The target is S-protein homolog 23 from Arabidopsis thaliana: AGIRIGNELKNKKLLWMRCYSKDDVIGPLIIPIGGHRFNYFGTNIFATTRFMCTLRQGPNYRHHQNFTAFKLYSASDDGGVWDWRAREDGIYLKIKAERGVN

The starting design is a 72-residue minibinder: NVDEDKNPYLPFDPWQGNKPPIILSKKEQKKVKKKVRKRLRKAGVSKKFIKIYIDLLNEAFENGSYSIPSYN

The two are predicted to dock like this:
Amino acid sequence: AGIRIGNELKNKKLLWMRCYSKDDVIGPLIIPIGGHRFNYFGTNIFATTRFMCTLRQGPNYRHHQNFTAFKLYSASDDGGVWDWRAREDGIYLKIKAERGVN
Amino acid sequence: NVDEDKNPYLPFDPWQGNKPPIILSKKEQKKVKKKVRKRLRKAGVSKKFIKIYIDLLNEAFENGSYSIPSYN
């Protein structure tokens, strides 16, 4: 399971990130211009893994967003990697465009 | 997915600053979710992803951090 956070901000802005769950903390850390950070973690057998993340855009770090960056929905599923991008107008989540019915 | 490079991501939430959070009524929230479901189904997005995305919207509504995604 994991969270990928990419910095696609313009005007050479750095991206501050911190993520946390009930048991774990990732960061705080700075994602460089045009860079990304992949955050890998294990899940527990009760399928309760949920990570919140705070992102702040530099240089003054006043603009921010706090959101559920990963949530496990099944004990038999590791949830995959949730891929987020920080852009000028907000945060974006990667599309999972599957046509299967299950 | 043939056009994955052109539009692989959905806008989820705008940046917050010194302004107070935006609070939508339950009626307004229902309208947003209906439009989002319709748009995503039309675009061929998986049922699993739509369900997850709607769940995330509900959490954002509760926290007052939501804005309407650009998906005309």
């Amino acid at each position: 399971a994991g969270i990928r956070i990419g910095n696609e901000l313009k005007n050479k802005k750095l991206l501050w990130m911190r993520c946390y769950s009930k048991d774990d903390v990732i960061g705080p850390l700075i994602i460089p211009i045009g860079g990304h950070r992949f955050n890998y973690f294990g899940t527990n057998i009760f399928a309760t893994t949920r990570f919140m993340c705070t992102l702040r855009q530099g240089p003054n770090y006043r603009h921010h967003q706090n959101f559920t960056a990963f949530k496990l929905y099944s004990a038999s599923d590791d949830g995959g990697v949730w891929d987020w991008r920080a852009r000028e107008d907000g945060i974006y989540l990667k599309i999972k465009a599957e046509r299967g019915v299950n | 997915n043939v056009d994955e490079d052109k539009n692989p991501y959905l806008p989820f939430d705008p940046w917050q600053g010194n302004k107070p959070p935006i609070i939508l009524s339950k009626k307004e929230q229902k309208k947003v979710k209906k439009k989002v479901r319709k748009r995503l189904r039309k675009a061929g997005v998986s049922k699993k992803f739509i369900k997850i995305y709607i769940d995330l919207l509900n959490e954002a509504f509760e926290n007052g951090s939501y804005s309407i995604p650009s998906y005309n």

The site is mostly β-sheet. Binder residues 10–13 pair with the target strand carrying Ile91 and Leu93, flanked by loops, while the binder's second helix covers target Tyr73, Trp82 and Trp84. All structures and binding outcomes here are computed, with no experiment behind them.

After Pro14→His + Trp15→His, the binder is predicted to hold the target about as tightly as the starting design does. The pose shifts, and His15 gives up the tryptophan's broad seat around target Leu55 and Ala86, keeping only His63. His14 meets target Phe67 and Ile91, which may compensate. Neither edit is kept.

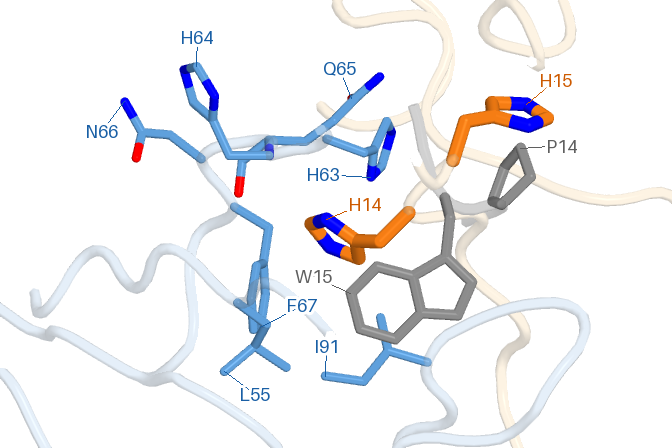
Pro14→His + Trp15→His near target His63, Gln65, Phe67 and Ile91, with old side chains gray, new ones orange and target residues blue. In every panel, a dashed line is a polar contact in that particular model; only those that persist from model to model count as bonds in the text.

With Asp55→Trp included, the binder is expected to underperform the starting design. The aspartate forms a salt bridge with target Lys71 and a hydrogen bond to Tyr73, whereas the tryptophan cannot be placed reliably. Losing that polar pairing is the likely cost, and Asp55 stays.

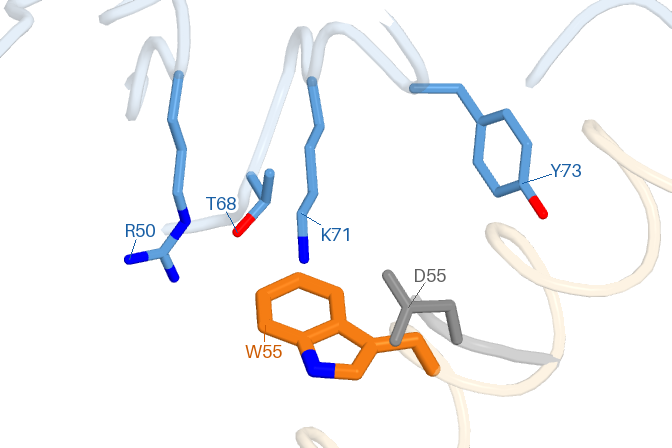
Asp55→Trp beside target Arg50, Thr68, Lys71 and Tyr73.

Under Glu4→Tyr + Asn18→Asp, predicted binding is better. Loop position 4, previously without a steady partner, now rests against target Ile95, and Asp18 turns a glancing approach to target Arg62 into a salt bridge. Either could account for the gain, and both go forward.

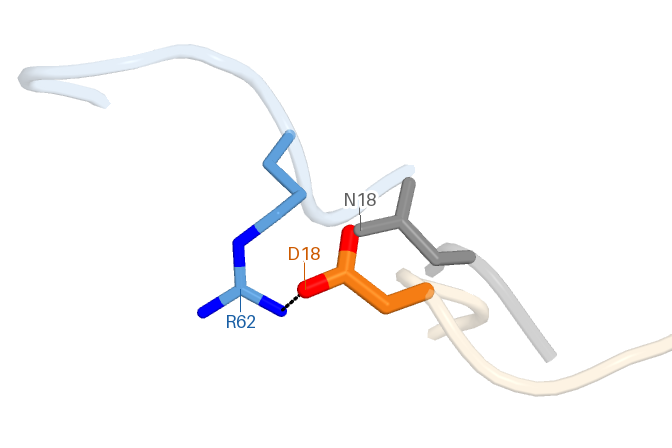
Asn18→Asp beside target Arg62.

If you make Tyr4→Trp in this binder, modelled binding stays put. Both rings lean on target Ile95, so the larger one seems to add little, and Tyr4 remains.

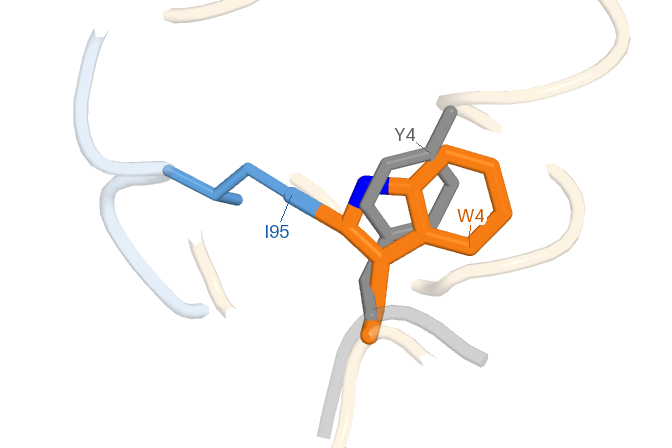
Tyr4→Trp beside target Ile95.

After Asp13→Phe + Pro14→Ser, the binder is predicted to hold on far more tightly than the best design so far. Phe13 keeps the strand's backbone pairing with target Ile91, but trades a hydrogen bond to Gln65 for contact with the target's Phe67 and Trp84. Ser14 preserves the proline's backbone bond to target Gln65. An aromatic ring plausibly suits this hydrophobic patch much better than a carboxylate, which is costly to bury, although the edits are not tested separately. Both are kept.

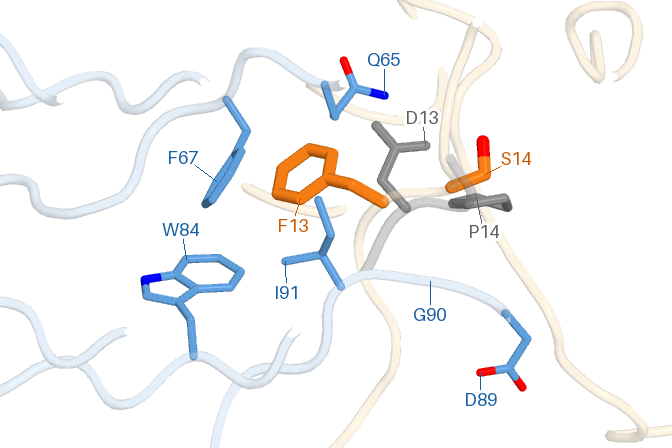
Asp13→Phe + Pro14→Ser among target Gln65, Phe67, Trp84 and Ile91.

As long as Phe12→Ile + Phe49→Tyr + Ser67→Ala is included, the binder is expected to slightly outbind the best design so far. On the strand, Ile12 touches target Trp84 in place of Leu93 and Ile95. Helix residue 49 loosens its contact with target Lys96, and loop residue 67 loses its hydrogen bond to the backbone of target Asp89. Better strand packing may outweigh those losses, and the whole set goes forward.

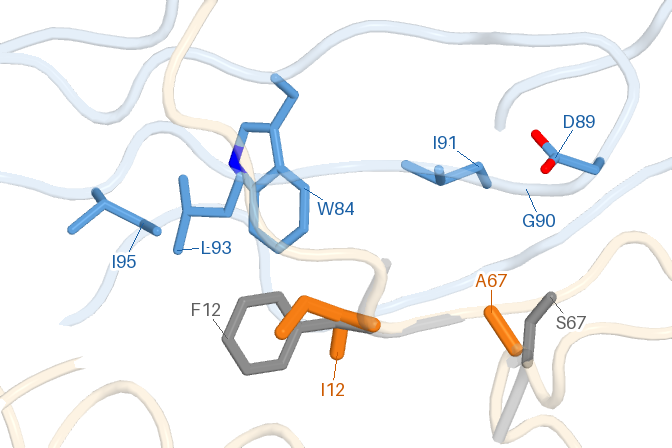
Phe12→Ile and Ser67→Ala with target Trp84, Asp89, Leu93 and Ile95.

Under Pro8→Gln + Pro11→Val + Gly17→Trp, computed binding is essentially unaffected. Gln8 retains the backbone bond to target Ile95, Val11 stays against target Tyr92, and Trp17 reaches target Arg62 and His63. The binder's Tyr9 meanwhile loses target Asp83, so gains and losses may cancel. The mutant is set aside.

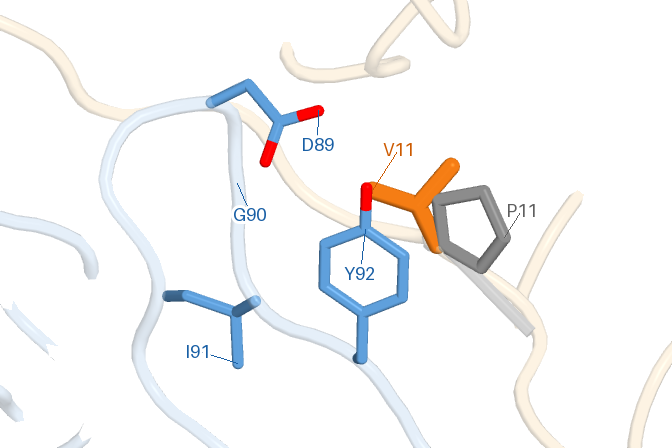
Pro11→Val beside target Gly90 and Tyr92.

If you make Leu10→Ile + Ala67→Ser, predicted binding holds level. Ile10 meets target Leu93 and Ile95 just as leucine does, and Ser67 recovers its hydrogen bond to target Asp89 with no evident net benefit. Neither is carried forward from this mutant.

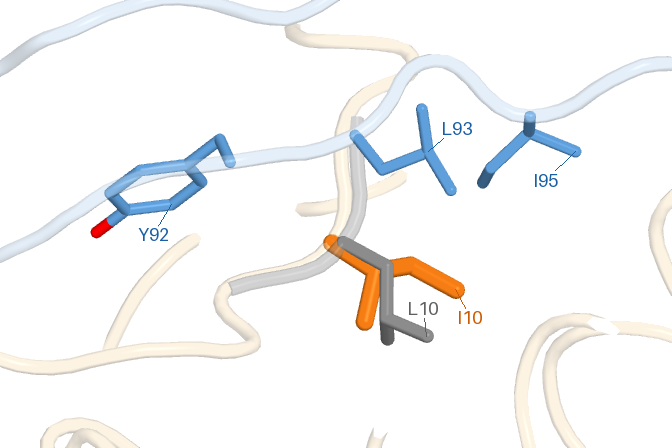
Leu10→Ile beside target Tyr92, Leu93 and Ile95.

After Asn7→Val, the modelled binder grips more tightly than the best design so far. Asparagine only grazes target Arg87, while valine lies against target Lys94 and hydrogen-bonds to it through its own backbone. The binder's Tyr4 also gains target Lys94 and Lys96, though its Pro8 loses the backbone bond to target Ile95. A compact nonpolar residue seems to help the loop settle along this strand, and Val7 is kept.

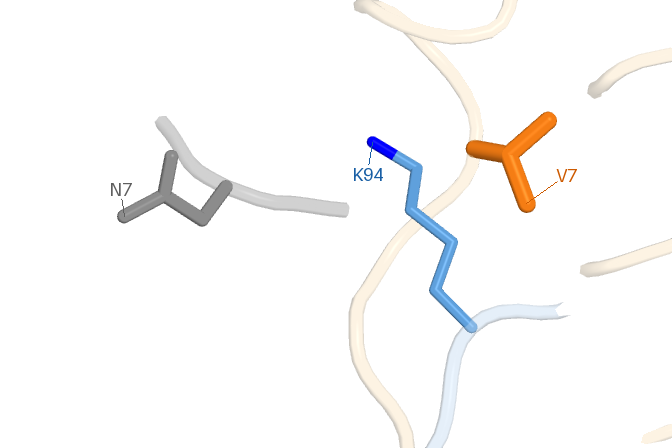
Asn7→Val beside target Lys94, with the old binder laid onto the new pose.

With Val7→Trp + Pro11→Glu included, the prediction is that the binder probably underperforms the best design so far. Trp7 keeps its hold on target Lys94. Glu11 hydrogen-bonds to target Tyr92 but brings negative charge close to Asp89, and the salt bridge from binder Asp18 to target Arg62 disappears. Repulsion, extra bulk in the loop or both could be responsible, and the pair is dropped.

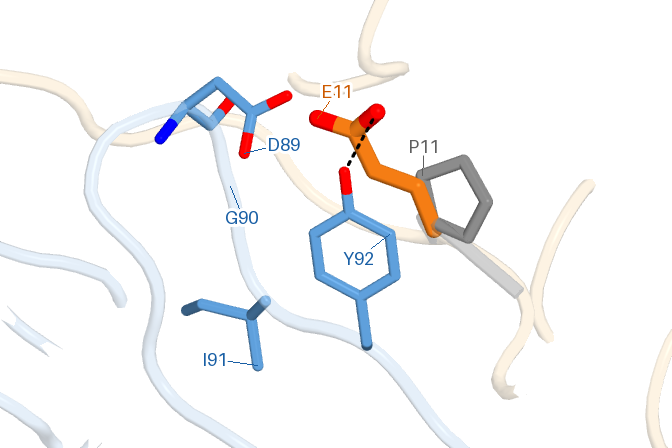
Pro11→Glu beside target Asp89, Gly90 and Tyr92.

Under Lys48→Asn, predicted binding is about the same. The helix loses its salt bridge to target Asp77, and asparagine finds no lasting partner, suggesting that this charge pair contributes little. Lys48 stays.

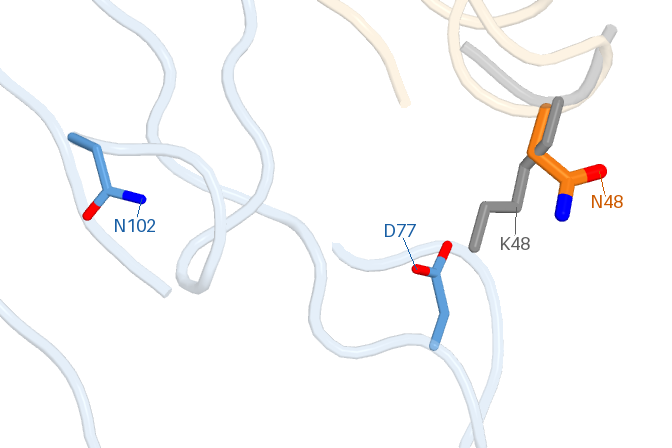
Lys48→Asn with target Asp77 and Asn102.

If you make Tyr49→Phe, computed binding goes up slightly. Restoring the original helix residue removes a hydrogen bond to target Asp78, but the ring now lies along target Lys96 as well as Ile95 and Ala97. Nonpolar fit appears to matter a little more than the hydroxyl, and Phe49 goes forward.

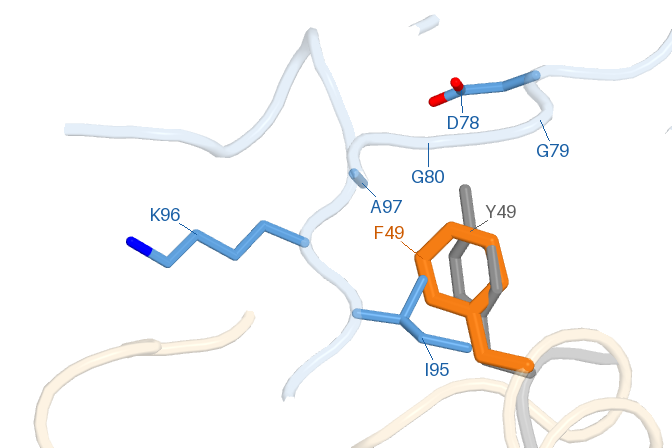
Tyr49→Phe among target Asp78, Ile95, Lys96 and Ala97.

After Tyr9→His, the binder is predicted to hold on more loosely than the best design so far. This loop tyrosine hydrogen-bonds to target Asp83 and Arg85 and nestles against Tyr92 and Lys94. The shorter histidine merely brushes target Tyr92, which likely explains the decline, so Tyr9 stays.

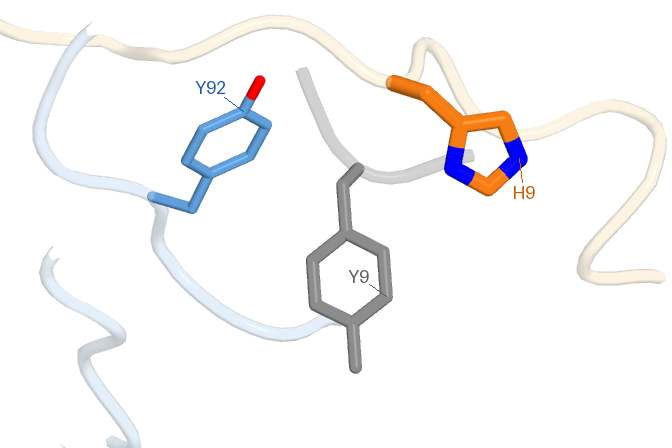
Tyr9→His beside target Tyr92, with the old binder laid onto the new pose.

With Tyr4→Trp included in this later background, the binder is expected to track the best design so far closely. Tryptophan keeps the contacts with target Lys94, Lys96 and Ala97, apart from the tyrosine's hydrogen bond to the Ala97 backbone. Either ring seems adequate, and Tyr4 is retained.

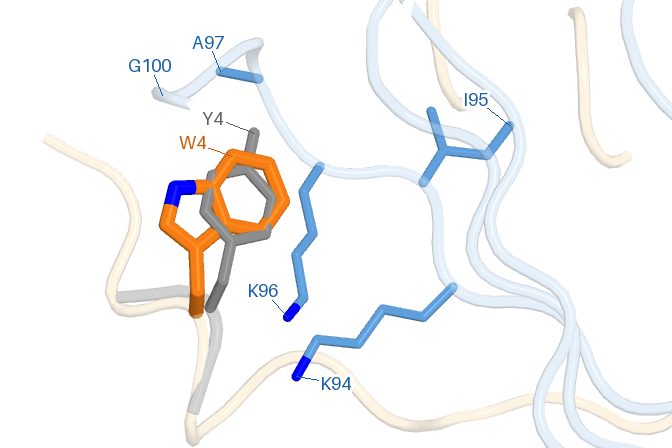
Tyr4→Trp along target Lys94, Lys96 and Ala97.

Under Leu10→Ile alone, modelled binding is slightly better, and the edit is kept. Its backbone pairing with target Leu93 is unchanged, while binder Tyr9 gains target Leu93 and binder Tyr53 gains target Lys94. A β-branched residue may steady the strand, but its own contacts do not explain the gain, and the earlier mutant containing it shows none.

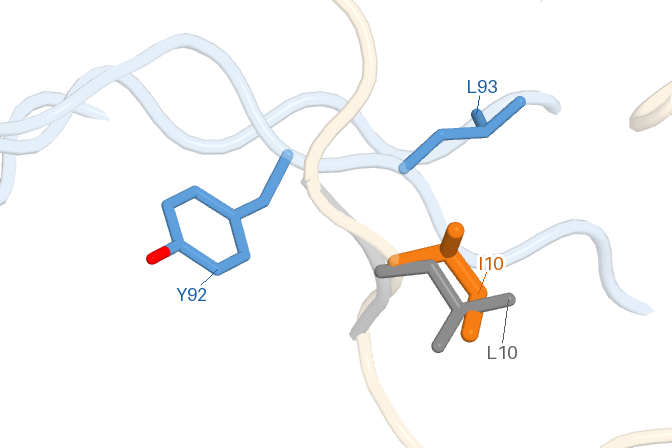
Leu10→Ile beside target Tyr92 and Leu93.

If you make Tyr9→Pro + Phe49→Tyr, predicted binding hardly moves, and neither edit is kept. Proline abandons the hydrogen bonds to target Asp83 and Arg85 but sits against Arg87 and Tyr92, while Tyr49 bonds to the backbone of target Asp78. The binder's Tyr4 picks up target Asp83, which may be why losing Tyr9 is tolerated here but not with histidine.

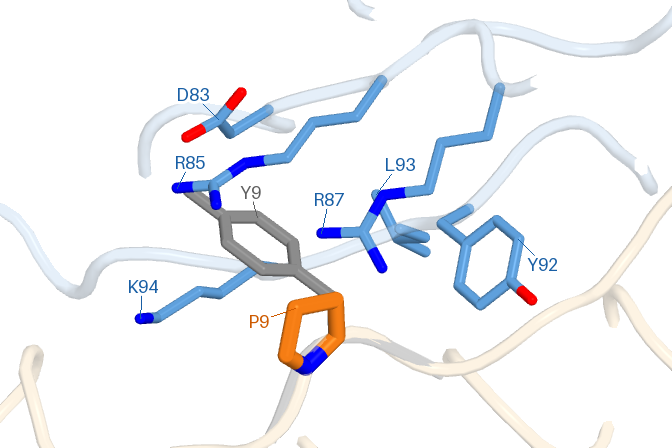
Tyr9→Pro among target Asp83, Arg85, Arg87 and Tyr92.

The best design overall carries Glu4→Tyr + Asn7→Val + Leu10→Ile + Phe12→Ile + Asp13→Phe + Pro14→Ser + Asn18→Asp + Ser67→Ala. It has a confidently modelled interface and is predicted to bind far better than the start.

Its sequence is: NVDYDKVPYIPIFSWQGDKPPIILSKKEQKKVKKKVRKRLRKAGVSKKFIKIYIDLLNEAFENGSYAIPSYN

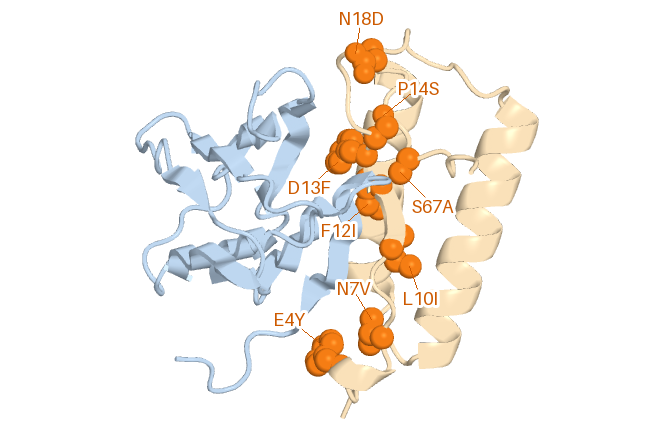
The whole final complex, with the target pale blue, the binder pale orange and side chains that differ from the start as orange spheres.

The predictions favor a binder strand paired with target Ile91 and Leu93 and furnished with hydrophobic side chains. The largest gain comes with Phe13, accompanied by Ser14, against target Phe67 and Trp84, while isoleucines at 10 and 12 go with small gains. In the binder's loops, they favor an aromatic ring at 4, valine at 7, tyrosine at 9 and aspartate at 18 facing target Arg62. On the helix, they slightly prefer phenylalanine to tyrosine at 49 and favor keeping Asp55 near target Tyr73, while the charge at 48 looks dispensable. They disfavor tryptophan at 55, histidine at 9 and, less certainly, a bulky residue at 7 combined with an acid at 11 beside target Asp89.